Designing a minibinder against a bacterial YdhG-like domain

The surface covered by the binder was a patch of strands and loops on a bacterial YdhG-like domain-containing protein, where aromatic rings lay among polar and charged side chains. The binder was a 77-residue miniprotein. Every complex described here was modeled, and every outcome is a prediction drawn from those models rather than a measurement.

Target sequence: MVQSKAATVEEYLGELPDDRRDAVAEVREVILANLPEGYDEGMAWGMITYSVPLSRSGATYNGKPLGYVALASQKNYLSLYLTCVDGGREQEFRAEFEAAGHKLDMGRSCVRFKRVADLPLDVIGREVARYPVDEFLALATAARSTR

Starting binder: MIIAVEEADGYIFVAYYDERGNLAMYAIDENGNRYDFTGLEHMVIHNFMQQQDIETEEDVKENFSKIVEKYIKEFLQ

Predicted structure:
Amino acid sequence: MVQSKAATVEEYLGELPDDRRDAVAEVREVILANLPEGYDEGMAWGMITYSVPLSRSGATYNGKPLGYVALASQKNYLSLYLTCVDGGREQEFRAEFEAAGHKLDMGRSCVRFKRVADLPLDVIGREVARYPVDEFLALATAARSTR
Amino acid sequence: MIIAVEEADGYIFVAYYDERGNLAMYAIDENGNRYDFTGLEHMVIHNFMQQQDIETEEDVKENFSKIVEKYIKEFLQ
Repeated sequence: MVQSKAATVEEYLGELPDDRRDAVAEVREVILANLPEGYDEGMAWGMITYSVPLSRSGATYNGKPLGYVALASQKNYLSLYLTCVDGGREQEFRAEFEAAGHKLDMGRSCVRFKRVADLPLDVIGREVARYPVDEFLALATAARSTR
Repeated sequence: MIIAVEEADGYIFVAYYDERGNLAMYAIDENGNRYDFTGLEHMVIHNFMQQQDIETEEDVKENFSKIVEKYIKEFLQ
């Protein structure tokens, strides 16, 4: 209901009911195991966020770190945000997700799930690993150039 | 299919369903330049909507001013 004001991931996890905490922690471990070097984990907007620090990207279009992945517990489900899927990978990602035997429940970049068992964790891990920081920055720069 | 329109801070904000049926939003500045809510903007606004129980098309229509205020606060101030 209310956006978390947690300042650390540990504090955020401590706020969650046991089943939500366990699910978030498990997906977080998959993210951390696959996250390319150079992304920062932190808390922003009541979410666990994985973003490029400004010291690495330089100035951005809105002055904020570029967001790569985010994970949050919502009222009725859990959200995994995979920003690069919306940038041209949606059909391939959906095919991989469904080939692994799972039904994809996804808005633009938000994968919705209720239990970790709803997710093919190897597909998630591969998607998290897909864009080293410099490649992600190149994609973000190209998107701004076409605006 | 445009769902809602709001004018604020010199921008025109639009919510619509894109060709894939997903809810999407953009802003148009005074010079006609379009800025789609992508990446971080989408994450922040989508998360805000979940926290405010803004789920249906009707919820978006009724609460678009709140959504626009959140965007302005986070990205334009």

At the start, the binder's first helix lay across target W45, M47, Y77 and Y81. Its second helix reached target W45 and K64, and its loops made salt bridges to target K75 and E90. Each mutant was compared with the reference, meaning the best design up to that point. Substitutions always refer to the binder.

1. N22D with D53E ranked better and became the reference. Binder loop residue 53 already formed a salt bridge with target K75. The longer glutamate kept it, packed against that lysine and hydrogen-bonded to the backbone of target M1. Strand residue 22 still only grazed the target loop around R108. The extra reach at 53 is a plausible explanation, although the substitutions were not separated.

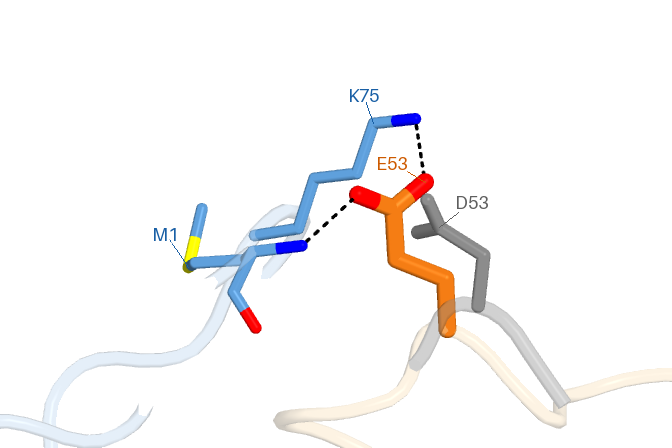
D53E beside target M1 and K75, with the old side chain gray, the new one orange and target residues blue. In every panel, a dashed line is a polar contact in that particular model; the discussion ignores those that don't recur across predictions.

2. The mutant carrying D22F and Q50N ranked worse. The phenylalanine gained packing against target E90 and R108. In the first helix, the asparagine kept the hydrogen bond to target Y77 but lost the glutamine's packing against target Q74 and Y77. Being one methylene shorter may have cost more than the new ring supplied.

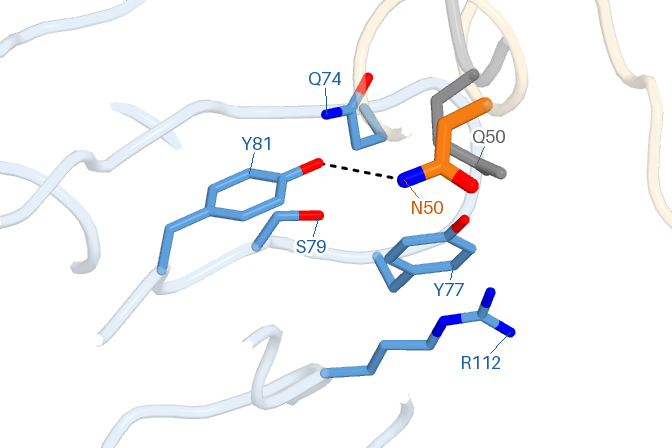
Q50N with target Q74, Y77 and Y81.

3. V5E, R20N, N47H and Q50Y together ranked far worse. Binder position 5 had no steady contact either way, and loop residue 20 lost its salt bridge to target E90. The histidine kept the hydrogen bonds of binder N47 but no longer packed on target Y81. The tyrosine traded a hydrogen bond to target Y77 for one to R112. Two rings on neighboring helical turns may have fitted poorly.

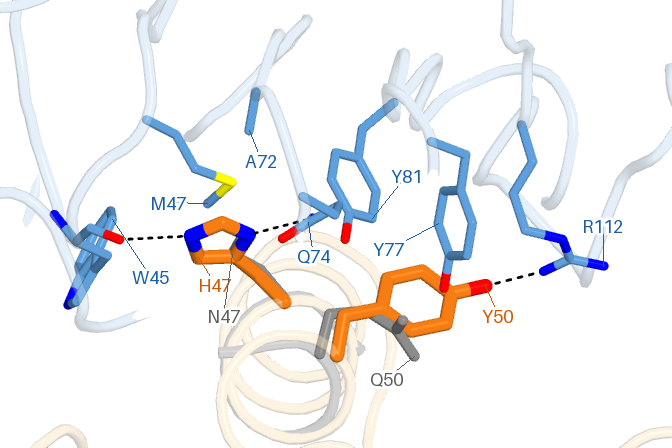
N47H and Q50Y among target W45, M47, Q74, Y77, Y81 and R112.

4. Combining H46A and N47M gave a mutant that ranked far worse, and it could not be placed reliably on the target. In the reference, both helix residues packed against and hydrogen-bonded with target Y81, while binder N47 also bonded to target Q74 and the W45 backbone. Neither new side chain could reproduce that polar network, which probably mattered.

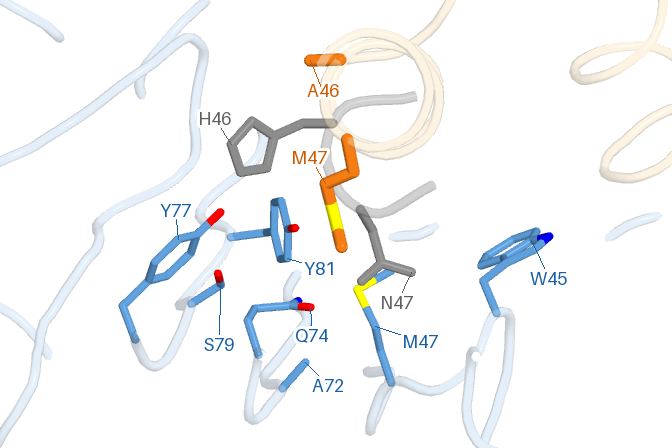
N47M and H46A near target W45, M47, Q74 and Y81.

5. With Y35F and Q50H, the design ranked worse. Strand residue 35 lost its hydroxyl and its packing on target R147. The histidine retained the glutamine's contacts with target Q74 and Y77, but binder G39 and H42 lost hydrogen bonds nearby. A small change in how the helix sat may have contributed.

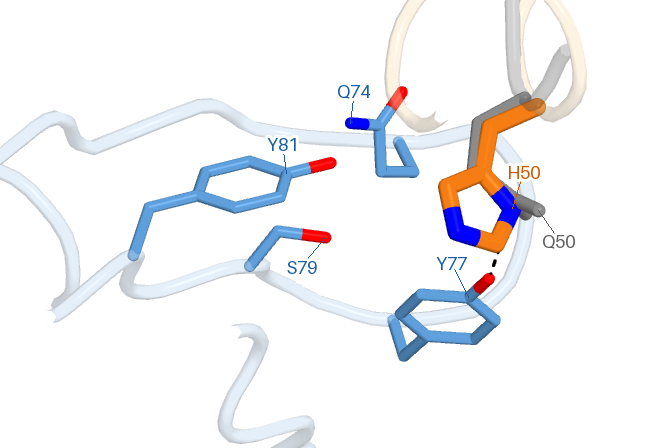
Q50H next to target Q74 and Y77.

6. L23Y, L40M, Q50T and E74Q left the ranking about the same, and the reference stood. Binder residue 23 remained marginal to target R108. The methionine still packed on target W45, exchanging Y61 for L66 and G67, and the threonine preserved the contacts at binder position 50. In the second helix, the new glutamine lost the salt bridge to target K64 but kept hydrogen bonds to W45 and N62. That bridge therefore seemed dispensable in this combination.

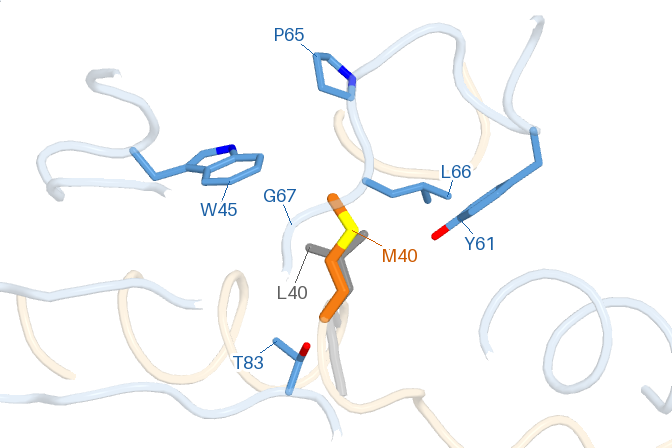
L40M with target W45, Y61, L66 and G67.

7. The set Y35L, H46D, M49Q and E55Y ranked better and was carried forward. The leucine still packed on target R147, and the aspartate kept the hydrogen bond and packing with target Y81. Binder residue 49 made no steady contact, while loop residue 55 swapped a hydrogen bond to target N76 for packing on K75. Binder D22 also gained a salt bridge to target R94. Added negative charge may have suited this arginine-rich region, but no substitution could be credited alone.

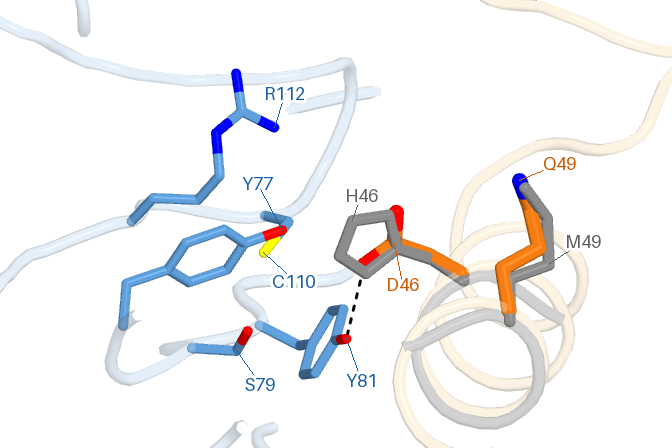
H46D and M49Q near target Y77, Y81, C110 and R112.

8. I12T and I72K ranked better as a pair, giving a new reference. Neither position, one in a strand and one in the second helix, touched the target steadily before or after. Elsewhere, binder D22 came to pack on target R108, and the backbone hydrogen bond of binder G39 moved from target D86 to S109. Any effect was presumably indirect.

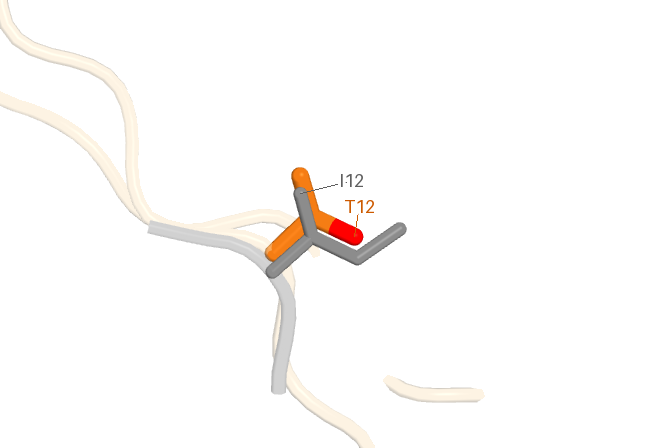
I12T, with no target residue close enough to be drawn.

9. A mutant with R20H, T38V, L40E and Q51L ranked far worse and had no dependable binding mode. In the reference, binder R20 paired with target E90, T38 packed on target A143 and L40 on target Y61, while binder Q51 hydrogen-bonded to target Q3 and the W45 backbone. Putting a charge at a hydrophobic contact and removing the amide at 51 were both plausible costs.

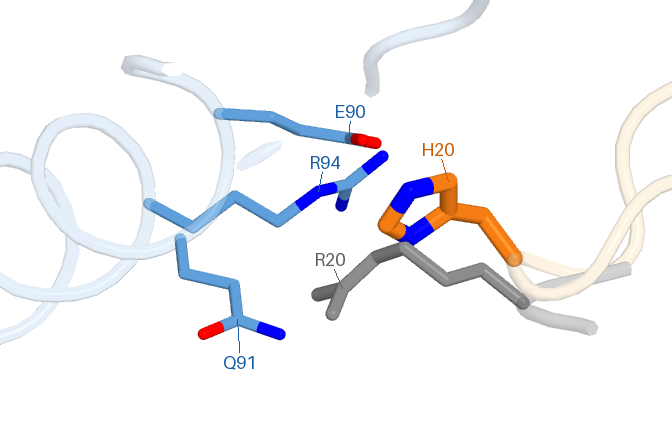
R20H near target E90, Q91 and R94, with the mutant laid onto the reference pose.

10. E41S plus Q50L also ranked far worse, leaving the binder's position uncertain. Both changes removed polar groups from the first helix. Serine lacked the charge for the salt bridge from binder E41 to target R147, and leucine could not hydrogen-bond to target Y77. Either loss could have been responsible.

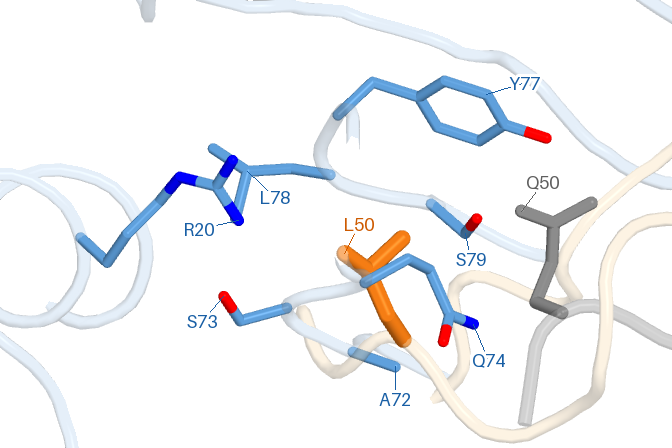
Q50L near target Q74, Y77 and S79, with the mutant laid onto the reference pose.

11. After D36Q and E74H, the design ranked far worse. Strand residue 36 only brushed the target's C-terminal end in either form. The histidine packed on target W45 but lost the hydrogen bonds to W45 and N62 and the salt bridge to K64. Since glutamine had been tolerated without that bridge, the hydrogen bonds looked like the more important loss.

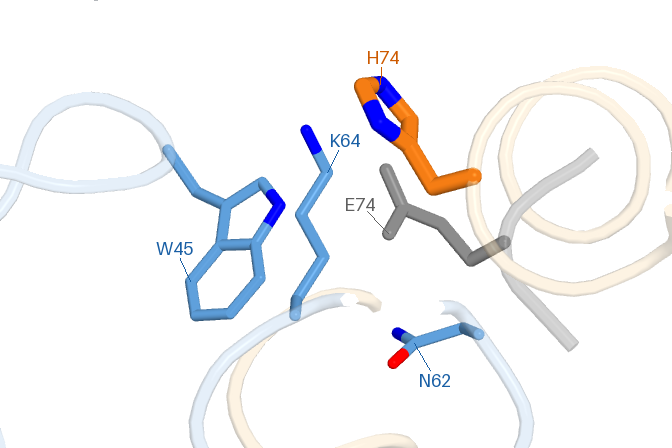
E74H beside target W45, N62 and K64.

12. The pairing of Q50S and F75L ranked worse. Serine maintained the contacts with target Q74 and Y77. In the second helix, the leucine gave up the phenylalanine's packing on target Y61 and gained a backbone hydrogen bond with target N62. Binder M43 also stopped packing on target W45, so poorer coverage of these aromatic residues may explain the drop.

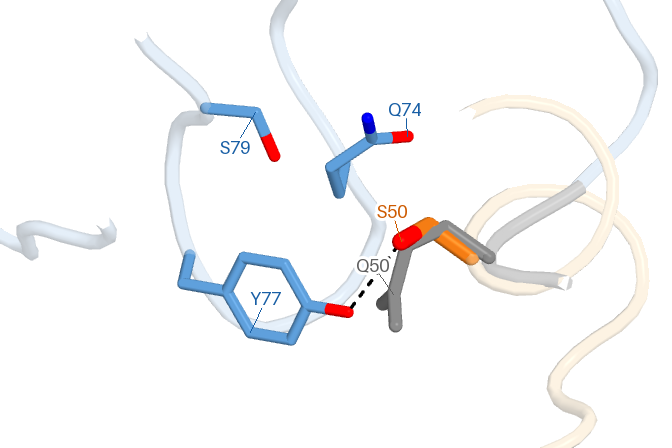
Q50S with target Q74, Y77 and S79.

13. D18Q, R20E, G39H and H42S produced a mutant that ranked far worse. Binder residues 18 and 20 lost their salt bridges to target R108 and E90, respectively. The new histidine packed on target T83 and D86 and hydrogen-bonded to S109, but the serine scarcely reached target R108, where binder H42 had packed. Binder D22 and A24 also left that arginine, suggesting that its release was costly.

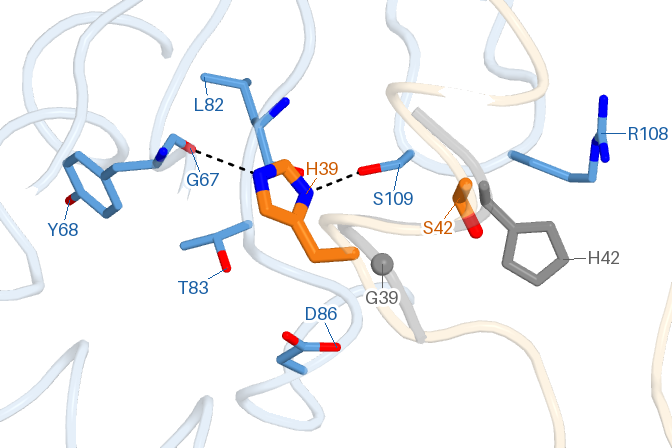
G39H and H42S among target T83, D86, R108 and S109.

14. R20N with L23P ranked about level with the reference and was not kept. The asparagine lost the salt bridge and packing with target E90, while strand residue 23 still only skimmed target R108. Binder R20 had also sat near the like-charged target R94, which may have offset its benefit. The result suggested that R20N alone did not explain mutant 3.

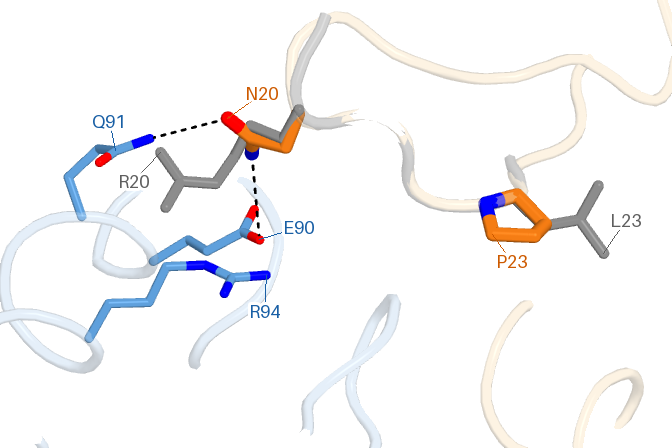
R20N and L23P, shown with target E90, Q91 and R94.

15. The combination R20N, D22T, D46Y and E53D ranked far worse, and the binder shifted on the target. The tyrosine packed on target R108 instead of bonding to Y81. The threonine lost contact with target R94 and R108, and the shorter aspartate at 53 hardly reached target K75. Binder residue 20 lost target E90, but that had been tolerated before, making the other changes likelier causes.

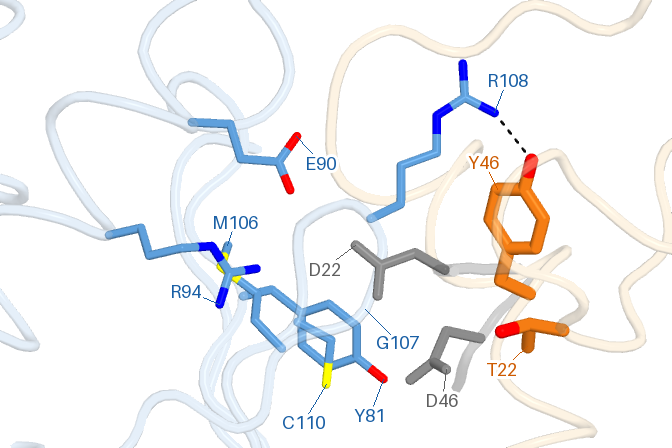
D46Y and D22T near target Y81, E90, R94 and R108.

16. With E41D and E74Y, the mutant ranked far worse, and no reliable complex emerged. Aspartate kept the charge of binder E41 but offered less reach toward target R147. Tyrosine put a bulky ring where binder E74 had engaged target W45, N62 and K64. As with histidine, a ring may have been unable to make the same hydrogen bonds.

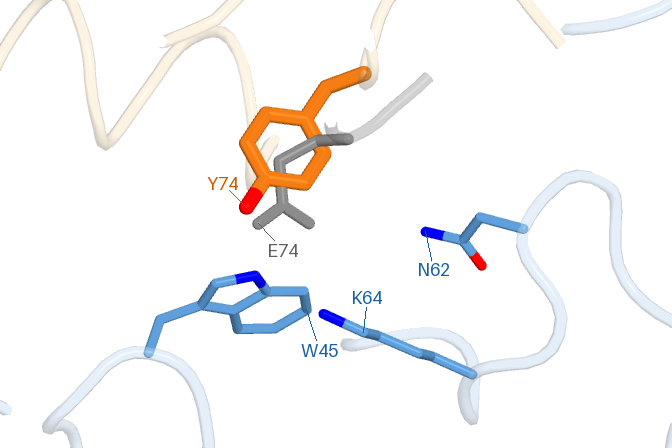
E74Y near target W45, N62 and K64, with the mutant laid onto the reference pose.

17. H42V and Q51E, both in the first helix, ranked far worse. The valine still packed on target R108. The glutamate still engaged target Q3 but lost the hydrogen bond to the W45 backbone, possibly because a carboxylate cannot donate to a carbonyl as an amide can. Binder G39 also lost its bond to target S109, and binder N47 its packing on target Y81.

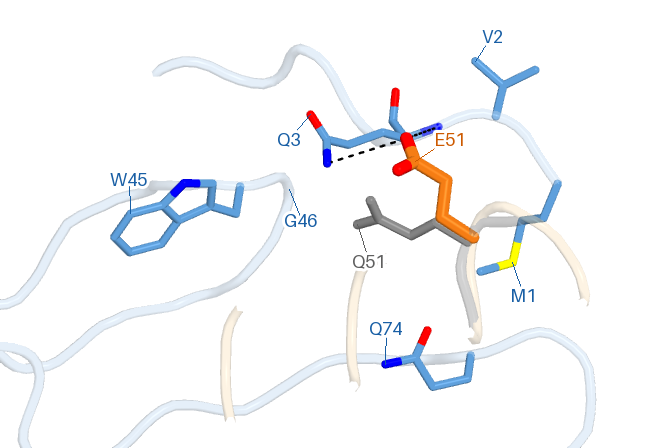
Q51E beside target Q3 and W45.

18. M25Y together with K70R ranked better and replaced the reference. Strand residue 25 had no steady contact in either form. In the second helix, the arginine grazed target Q3 as well as W45, which the lysine had also just touched. Binder D36 gained a backbone hydrogen bond with target R147, but these small changes did not clearly explain the improvement.

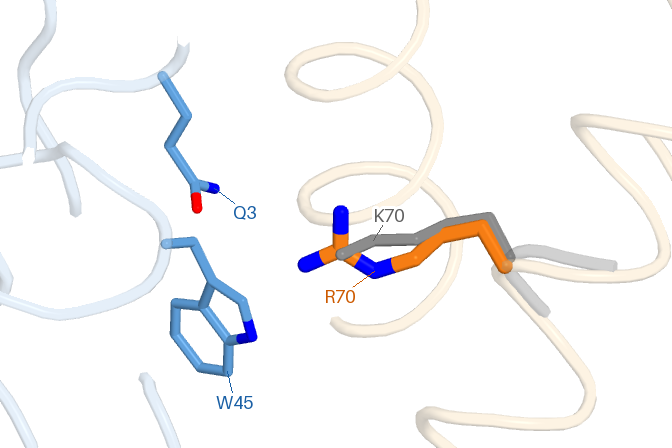
K70R near target Q3 and W45.

Mutant 18 was the best design overall and ranked far better than the start, with a confidently predicted interface. It carried N22D, D53E, Y35L, H46D, M49Q, E55Y, I12T, I72K, M25Y and K70R.

Final binder: MIIAVEEADGYTFVAYYDERGDLAYYAIDENGNRLDFTGLEHMVIDNFQQQQEIYTEEDVKENFSKIVERYKKEFLQ

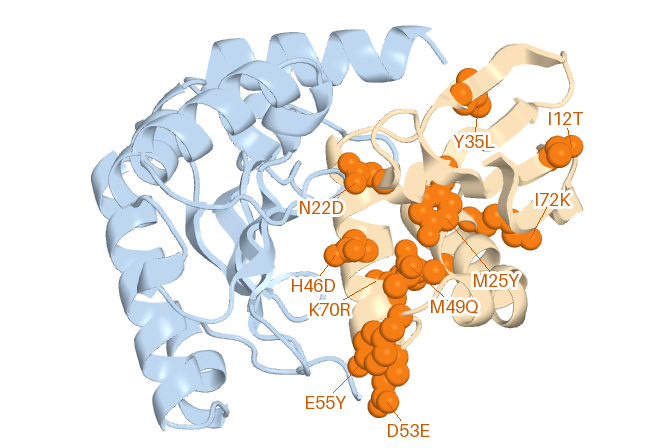
The final complex, with the target pale blue, the binder pale orange and side chains that differ from the start as orange spheres.

The predictions favored a first helix combining hydrophobic packing with well-placed hydrogen bonds. Binder M43 and V44, never varied, covered target W45, and position 40 accepted leucine or methionine. Position 46 suited aspartate or histidine bonding to target Y81. The amides of binder N47 and Q51 bonded to the target W45 backbone, and binder Q50 met target Q74 and Y77. Threonine was the only replacement at 50 seen without a drop.

Around this center, the models favored acidic binder residues facing basic target residues: D18 and D22 at R108, E41 at R147, and E53 at K75. They also favored keeping binder H42 against target R108, binder F75 against target Y61, and glutamate or glutamine at 74 bonding to target W45 and N62. Binder positions 20 and 23 appeared more forgiving.

Because substitutions came in groups, the cautions remain inferences. The predictions argued against nonpolar side chains at binder positions 46, 47, 50 and 51, tyrosine at 46 or 50, rings at 74, an acid at 40 or 51, and shortening the glutamates at 41 and 53.